Scientist: The target is an SDR family NAD(P)-dependent oxidoreductase from Chryseobacterium.

Target sequence: MKTLSGNASLITGSGNSGIGHATSKEISAQGAKVITAGHNEEKLKKSASQLNILGLVPDQSQLKSMNKLVENVNKEFQKIDILLIIGSPFLKI

Starting binder: SVDFELEARDEAAADRVIEVVIRAARSVGARKLIVQADGIYLRVRVSPSTAERLERALRRIARANGMRLRRLPPPN

The predicted pose of the binder on its target:
Amino acid sequence: MKTLSGNASLITGSGNSGIGHATSKEISAQGAKVITAGHNEEKLKKSASQLNILGLVPDQSQLKSMNKLVENVNKEFQKIDILLIIGSPFLKI
Amino acid sequence: SVDFELEARDEAAADRVIEVVIRAARSVGARKLIVQADGIYLRVRVSPSTAERLERALRRIARANGMRLRRLPPPN
Repeated sequence: MKTLSGNASLITGSGNSGIGHATSKEISAQGAKVITAGHNEEKLKKSASQLNILGLVPDQSQLKSMNKLVENVNKEFQKIDILLIIGSPFLKI
Repeated sequence: SVDFELEARDEAAADRVIEVVIRAARSVGARKLIVQADGIYLRVRVSPSTAERLERALRRIARANGMRLRRLPPPN
């Protein structure tokens, strides 16, 4: 049984590193809908294609504000249940 | 909100538990979960209502993986 079925996840920074790709793969394998976002378009698109998930390249306002990125994703996909920030984040906790 | 921090011995150790932490948080009913993986640190933000249940789960994960758990002070 997949423990994340019915969940939507936004993973940022994942297209730029092996850990982001591996984590996106693991979360998707647990049944979550995964959206991956990162600033390197070529690496992001390659990773997203390999995993058959959605890749988003943030625009300038979204790069400056995690809230704006989340708002855009929520408009497209209704909800985000899990936000994972990998590496040097847009937003410090 | 309430912020927790797990500190691993190295980055690979922190990376290995990212999915485990996410699944544990969801299993205790955390909603609108925020997780940050920052080097040897893994930080989790949850609502106050689920914080106690999550802390117990994170303590188990920390013990099993040789990590330190602490509750971060609230942002200003």

Colleague: All the structures and outcomes here are computed predictions, with no laboratory measurement behind them.

Scientist: The first step is D38H, on the binder's second strand, where the aspartate only grazes target G87. Is there any predicted binding benefit?

Colleague: Yes, a large one. H38 hydrogen-bonds to the backbone of target S88 and rests against S88, P89 and F90, though binder I22 loses target L4. The ring probably suits this loop by offering both a flat surface and a polar group. This design becomes the incumbent, the best so far, on which further edits are made.

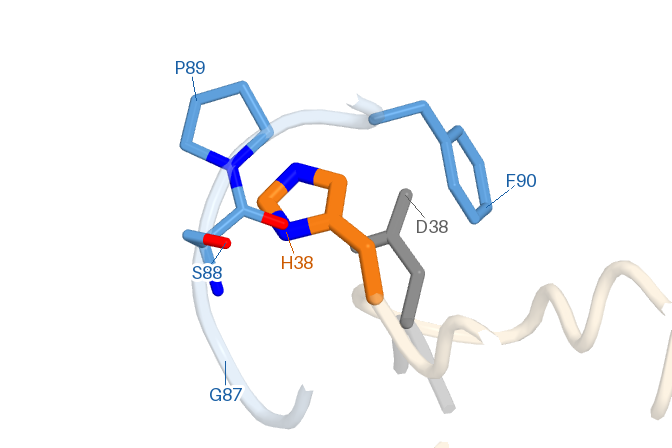
D38H beside target G87, S88, P89 and F90, with the old side chain gray, the new one orange and target residues blue. The close-ups each come from a single predicted structure, whose polar contacts are dashed; the text counts only contacts that most of the models share.

Scientist: A12R changes an alanine in the binder's first helix that has no stable target contact. Is binding expected to improve?

Colleague: No, it is about the same. Arginine finds no lasting partner either, which probably explains the indifference. A12 stays.

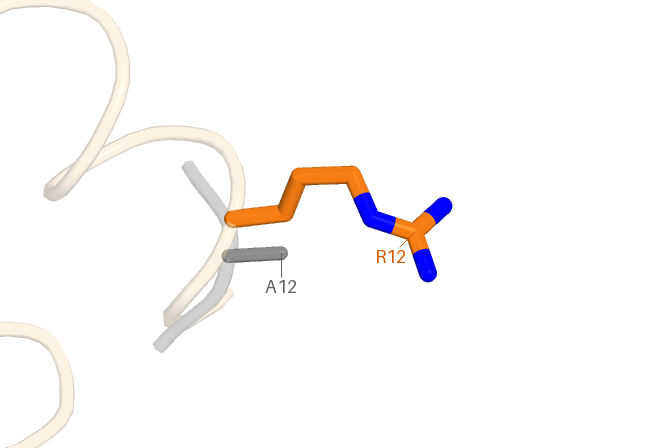
A12R, with no target residue near enough to draw.

Scientist: Next is V35S/A37I/R43F/R45L. Binder V35 and A37 pair backbone to backbone with target L83, I85 and G87, and V35 touches L84. On the third strand, R43 meets target F90 and R45 hydrogen-bonds to the I93 backbone. Is this neutral in the predictions?

Colleague: No, it is severely detrimental, and no reliable bound arrangement emerges. Serine may weaken the strand pairing, or isoleucine may crowd it, but the four edits can't be separated. None is kept.

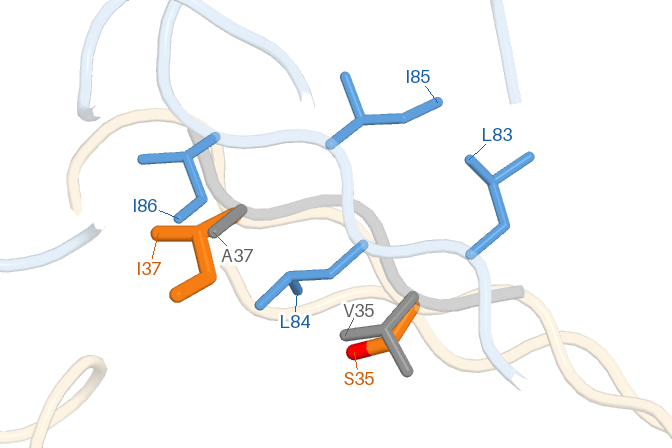
A37I and V35S near target L83, L84, I85 and I86.

Scientist: In E19D/R26N/L33P/R43V, binder E19 lies against target E26, and R26 touches target L4 and I82 while hydrogen-bonding to N7. Binder L33 pairs with the backbone of target D81 and L83, and R43 meets F90. Where does its predicted binding rank?

Colleague: Far below the incumbent, which stays. The binder can't be placed with confidence. Proline lacks the backbone NH used in strand pairing, so L33P is a plausible culprit, though it isn't isolated.

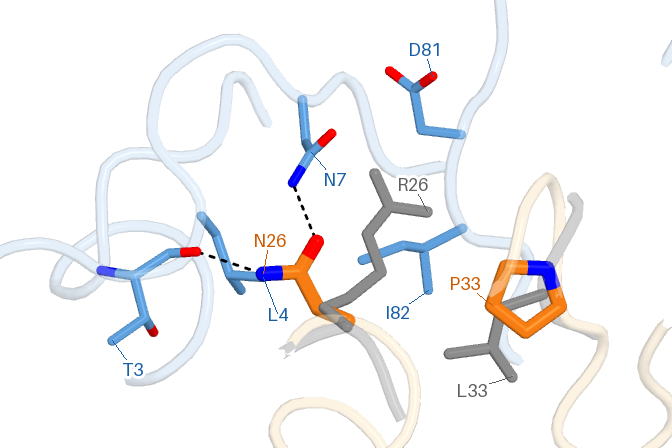
R26N and L33P near target T3, L4, N7, D81 and I82.

Scientist: E19L/R26K/L33I/Y41V changes binder E19, R26 and L33 from those same contacts, along with Y41, which leans on target F90. Any predicted benefit?

Colleague: Yes, and all four carry forward. L19 touches target E26 without putting two negative charges together. K26 retains the arginine's contacts, V41 still meets target F90, and I33 adds packing against target I82. Relieved repulsion and a better-packed strand could both help, but no single edit can claim the gain.

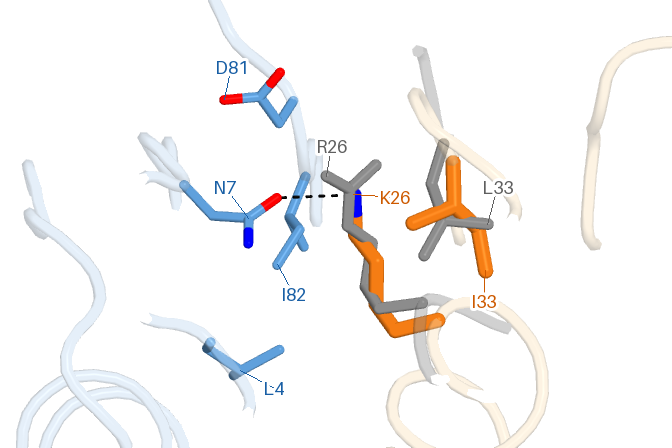
R26K and L33I beside target L4, N7, D81 and I82.

Scientist: Now Q36L, on the second strand. The glutamine touches target I85 and F90 and hydrogen-bonds to the L91 backbone. Does the modelled binder bind better?

Colleague: No, worse. Leucine retains only target I85, and binder H38 loses target P89. Despite the greasy surroundings, the glutamine's amide seems useful for holding the target loop. Q36 stays.

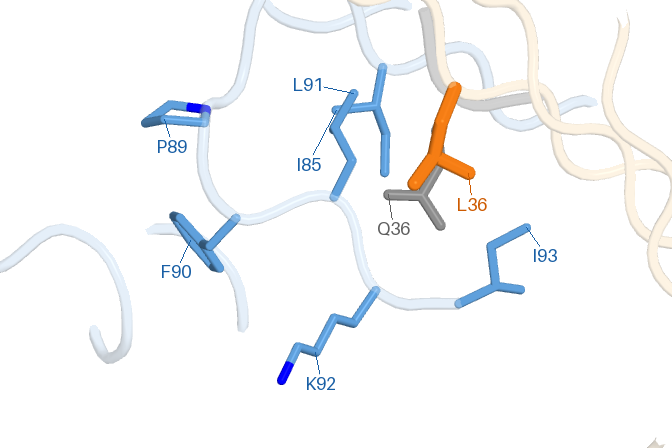
Q36L among target I85, P89, F90, L91, K92 and I93.

Scientist: Is R23K predicted to be neutral? That arginine, in the first helix, rests on target Q30.

Colleague: Yes, neutral. Lysine touches target T3 and Q30, and neighbouring binder residues pick up contacts with target L4, N7 and Q30, to no net effect. One long, positive side chain apparently substitutes for another. The incumbent stands.

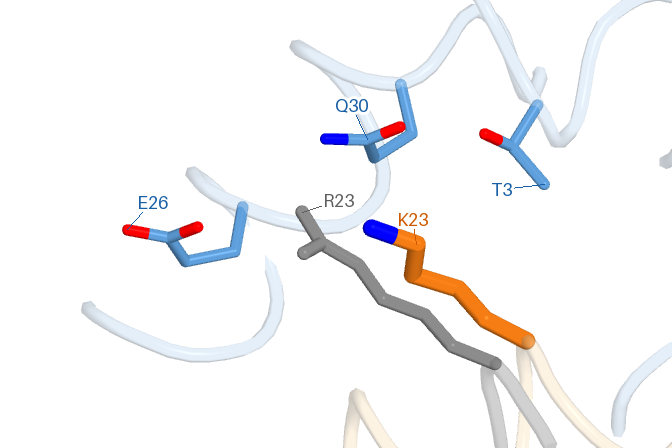
R23K near target T3, E26 and Q30.

Scientist: How does L19H rank in predicted binding? The leucine sits against target E26.

Colleague: Level with the incumbent, so it isn't adopted. Histidine touches the same glutamate, and added contacts elsewhere with target L4, N7 and L91 bring no advantage. This spot seems able to accept a polar ring.

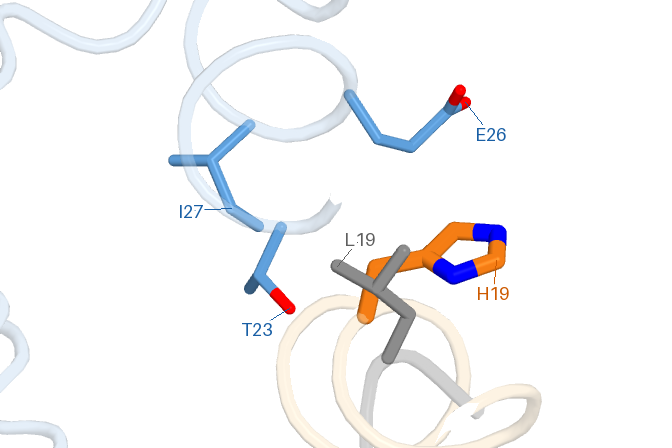
L19H facing target T23, E26 and I27.

Scientist: L19I replaces that same leucine beside target E26. Any expected benefit?

Colleague: No benefit, no harm. Isoleucine reaches target I27 as well, and binder R23 gains a hydrogen bond to target T3. Extra contacts evidently don't guarantee stronger predicted binding. L19 remains.

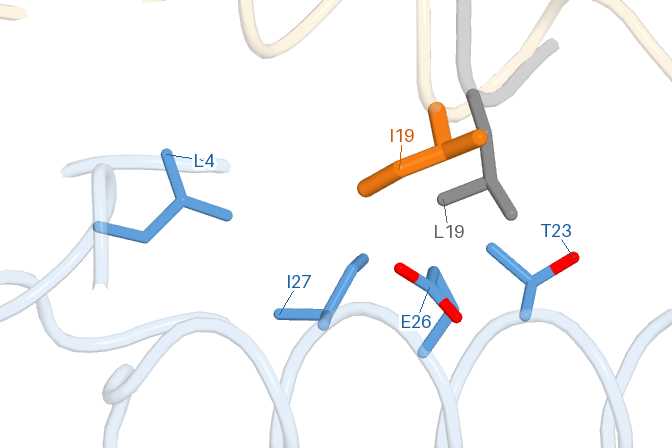
L19I near target L4, T23, E26 and I27.

Scientist: I22V shortens a helix residue that lies against target I82. Is the binder predicted to hold on better?

Colleague: No, about the same. Valine touches target I82 and L84, while binder I18 loses L84. It looks like an even trade within one hydrophobic patch, and I22 stays.

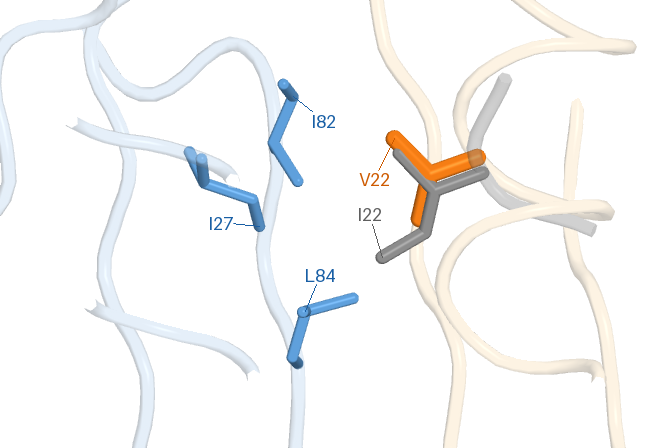
I22V near target I27, I82 and L84.

Scientist: With L19V, the leucine touching target E26 becomes valine. Is that neutral for modelled binding?

Colleague: No, it's beneficial, and it gives us a new incumbent. V19 meets target T23, E26 and I27. Binder I18 gains target T23, I22 regains target L4, and R23 hydrogen-bonds to target T3. Isoleucine also branches next to the backbone and gave no gain, so valine's smaller size may be what lets the two helices settle together.

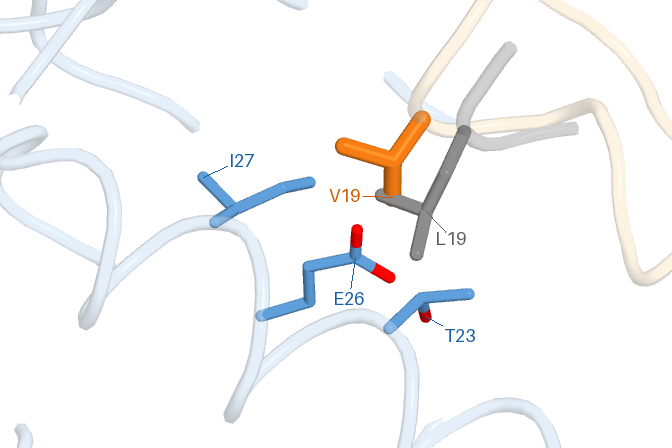
L19V facing target T23, E26 and I27.

Scientist: Take R23K/V35A/V41I/R43Y. Binder R23 bonds to target T3 and touches L4 and Q30. Binder V35 pairs with the target strand and covers L84, while V41 and R43 meet target F90. How does the prediction rank it?

Colleague: Far below the incumbent, so it is dropped. K23 lacks the hydrogen bond, A35 keeps the pairing but loses target L84, and neither I41 nor Y43 holds F90. R23K alone was harmless earlier, which makes lost hydrophobic packing the likelier cause.

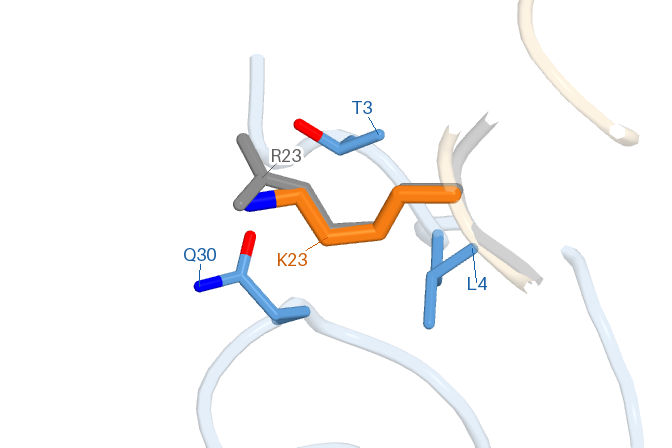
R23K beside target T3, L4 and Q30.

Scientist: Then K26N/Q36M/H38Y/R43I. Binder K26 touches target L4, N7 and I82. Binder Q36 and H38 hydrogen-bond to the target loop at L91 and S88, and both join R43 against F90. Any predicted benefit?

Colleague: None. It's a major liability and is discarded. N26 still bonds to target N7 and adds the T3 backbone, but loses I82. M36 touches only target I85, Y38 only G87, and I43 nothing consistently. Releasing the loop probably matters, though the blame can't be divided.

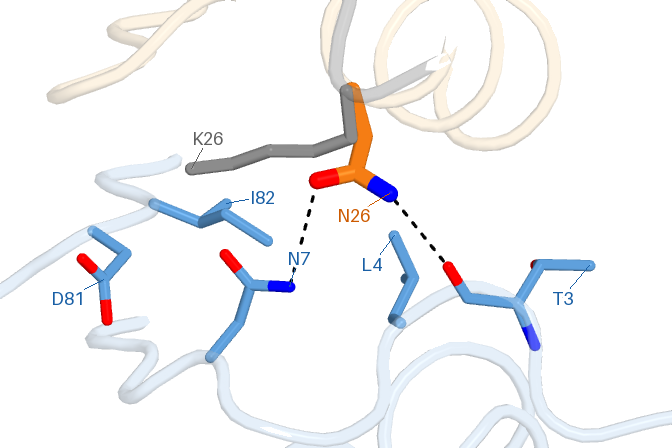
K26N near target T3, L4, N7, D81 and I82.

Scientist: Q36W puts a large ring where glutamine touches target I85 and F90 and bonds to the L91 backbone. Is binding expected to be better?

Colleague: No, worse. Tryptophan touches target I85 and I93 but gives up F90 and the L91 bond, and binder R45 loses its bond to target I93. As with leucine, hydrophobic surface seems a poor substitute for the amide. Q36 stays.

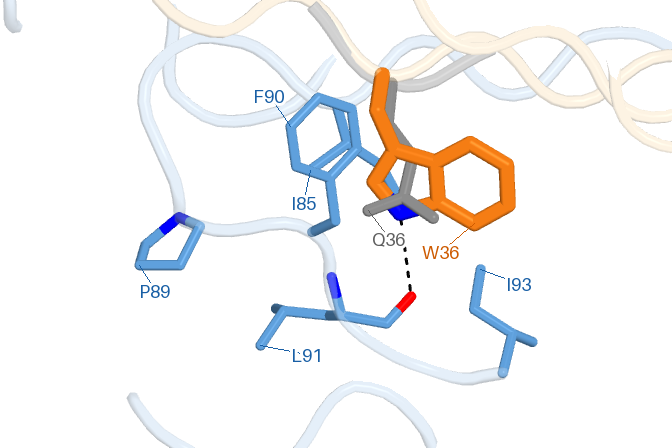
Q36W among target I85, P89, F90, L91 and I93.

Scientist: In A12R/D15H/V19A/H38Y, binder A12 has no regular partner, D15 touches target I19, V19 meets target T23, E26 and I27, and H38 holds the loop at S88. Is the set predicted to be neutral?

Colleague: No, it's detrimental and isn't kept. R12 stays unengaged, H15 keeps target I19, and A19 retains only target E26. Y38 lies along the loop without the hydrogen bond. Binder R23 forms a salt bridge with target E26 but loses its bond to T3. The losses at binder positions 19 and 38 are plausible causes, neither isolated here.

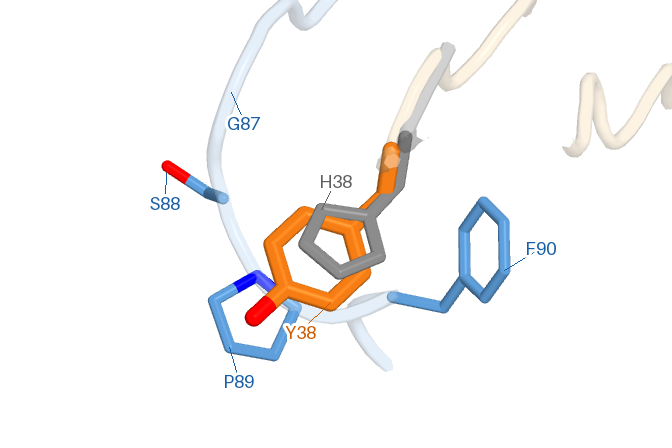
H38Y beside target G87, S88, P89 and F90.

Scientist: I33S alters the strand residue that pairs with target D81 and L83 and lies against I82. Where does it rank in modelled binding?

Colleague: Below the incumbent, so I33 stays. Serine preserves the backbone bonds but loses target I82, and binder I18 loses target T23. Pairing alone seems insufficient, as isoleucine adds hydrophobic cover and favors a strand shape.

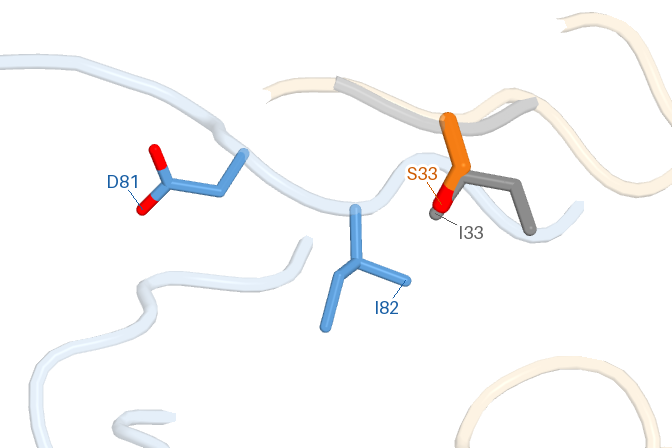
I33S next to target D81 and I82.

Scientist: What about V19D/I33L/H38D/V41Y? Binder V19 sits on the target helix, I33 on target I82, H38 on the S88 loop and V41 on F90. Any computed benefit?

Colleague: None. It's a serious liability, and the incumbent stands. D19 brings a negative charge back beside target E26, L33 keeps its pairing but loses target I82, and D38 and Y41 have no stable contacts. Reversing D38H, a large gain on its own, probably contributes.

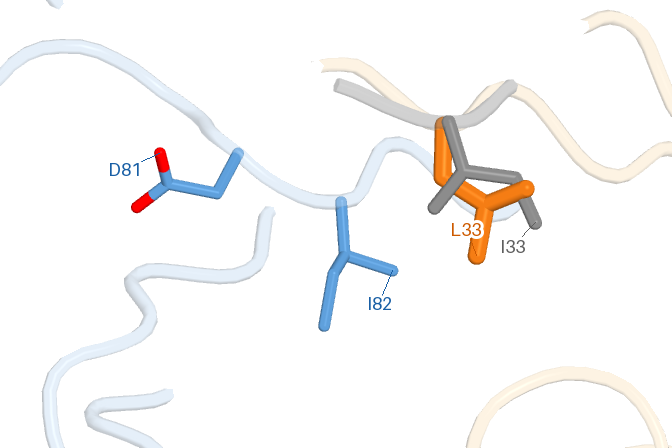
I33L next to target D81 and I82.

Scientist: R23E reverses the charge of a residue that bonds to target T3 and touches L4 and Q30. Does predicted binding improve?

Colleague: No, it is about the same, so R23 stays. Glutamate keeps target T3 and L4 but sits near target E26, and binder V19 loses target T23 and I27. The contacts don't explain why that costs nothing.

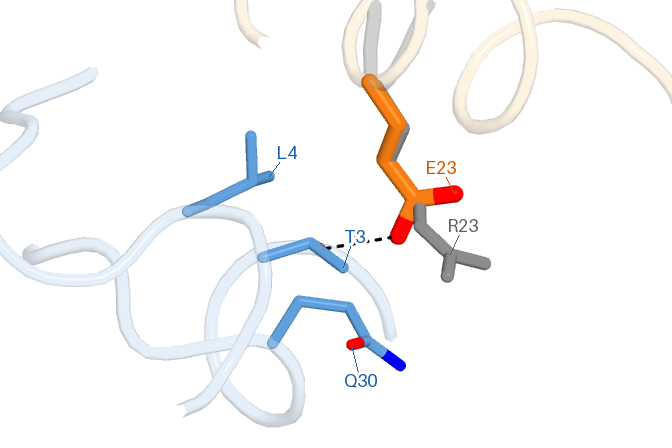
R23E near target T3, L4 and Q30.

Scientist: Which design is best overall?

Colleague: The one carrying E19V/R26K/L33I/D38H/Y41V. It has a confidently modelled interface and is predicted to bind far better than the start.

Final binder: SVDFELEARDEAAADRVIVVVIRAAKSVGARKIIVQAHGIVLRVRVSPSTAERLERALRRIARANGMRLRRLPPPN

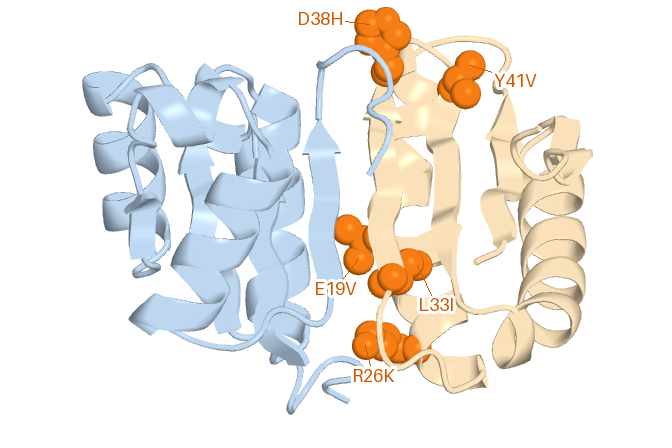
The final complex, with the target pale blue, the binder pale orange and side chains that differ from the start as orange spheres.

Scientist: So what does this target want from a binder?

Colleague: The predictions favor a strand, binder positions 33 to 37, paired with the target backbone from D81 to G87, with branched hydrophobic I33 and V35 covering target I82 and L84. At the target's S88 to I93 loop, they favor side chains that both pack and hydrogen-bond, namely binder H38 and Q36, supported by V41, R43 and R45.

On the binder helix, they favor compact valine at 19, hydrophobic residues at 18 and 22, and a long side chain at 26 reaching target N7 and I82. Binder positions 12 and 23 tolerate the changes tried singly.

They disfavor leucine or tryptophan at binder position 36, serine at 33 and aspartate at 38. Proline in the paired strand, a smaller residue at 35 and an acid at 19 also look risky, though that evidence comes only from combined edits.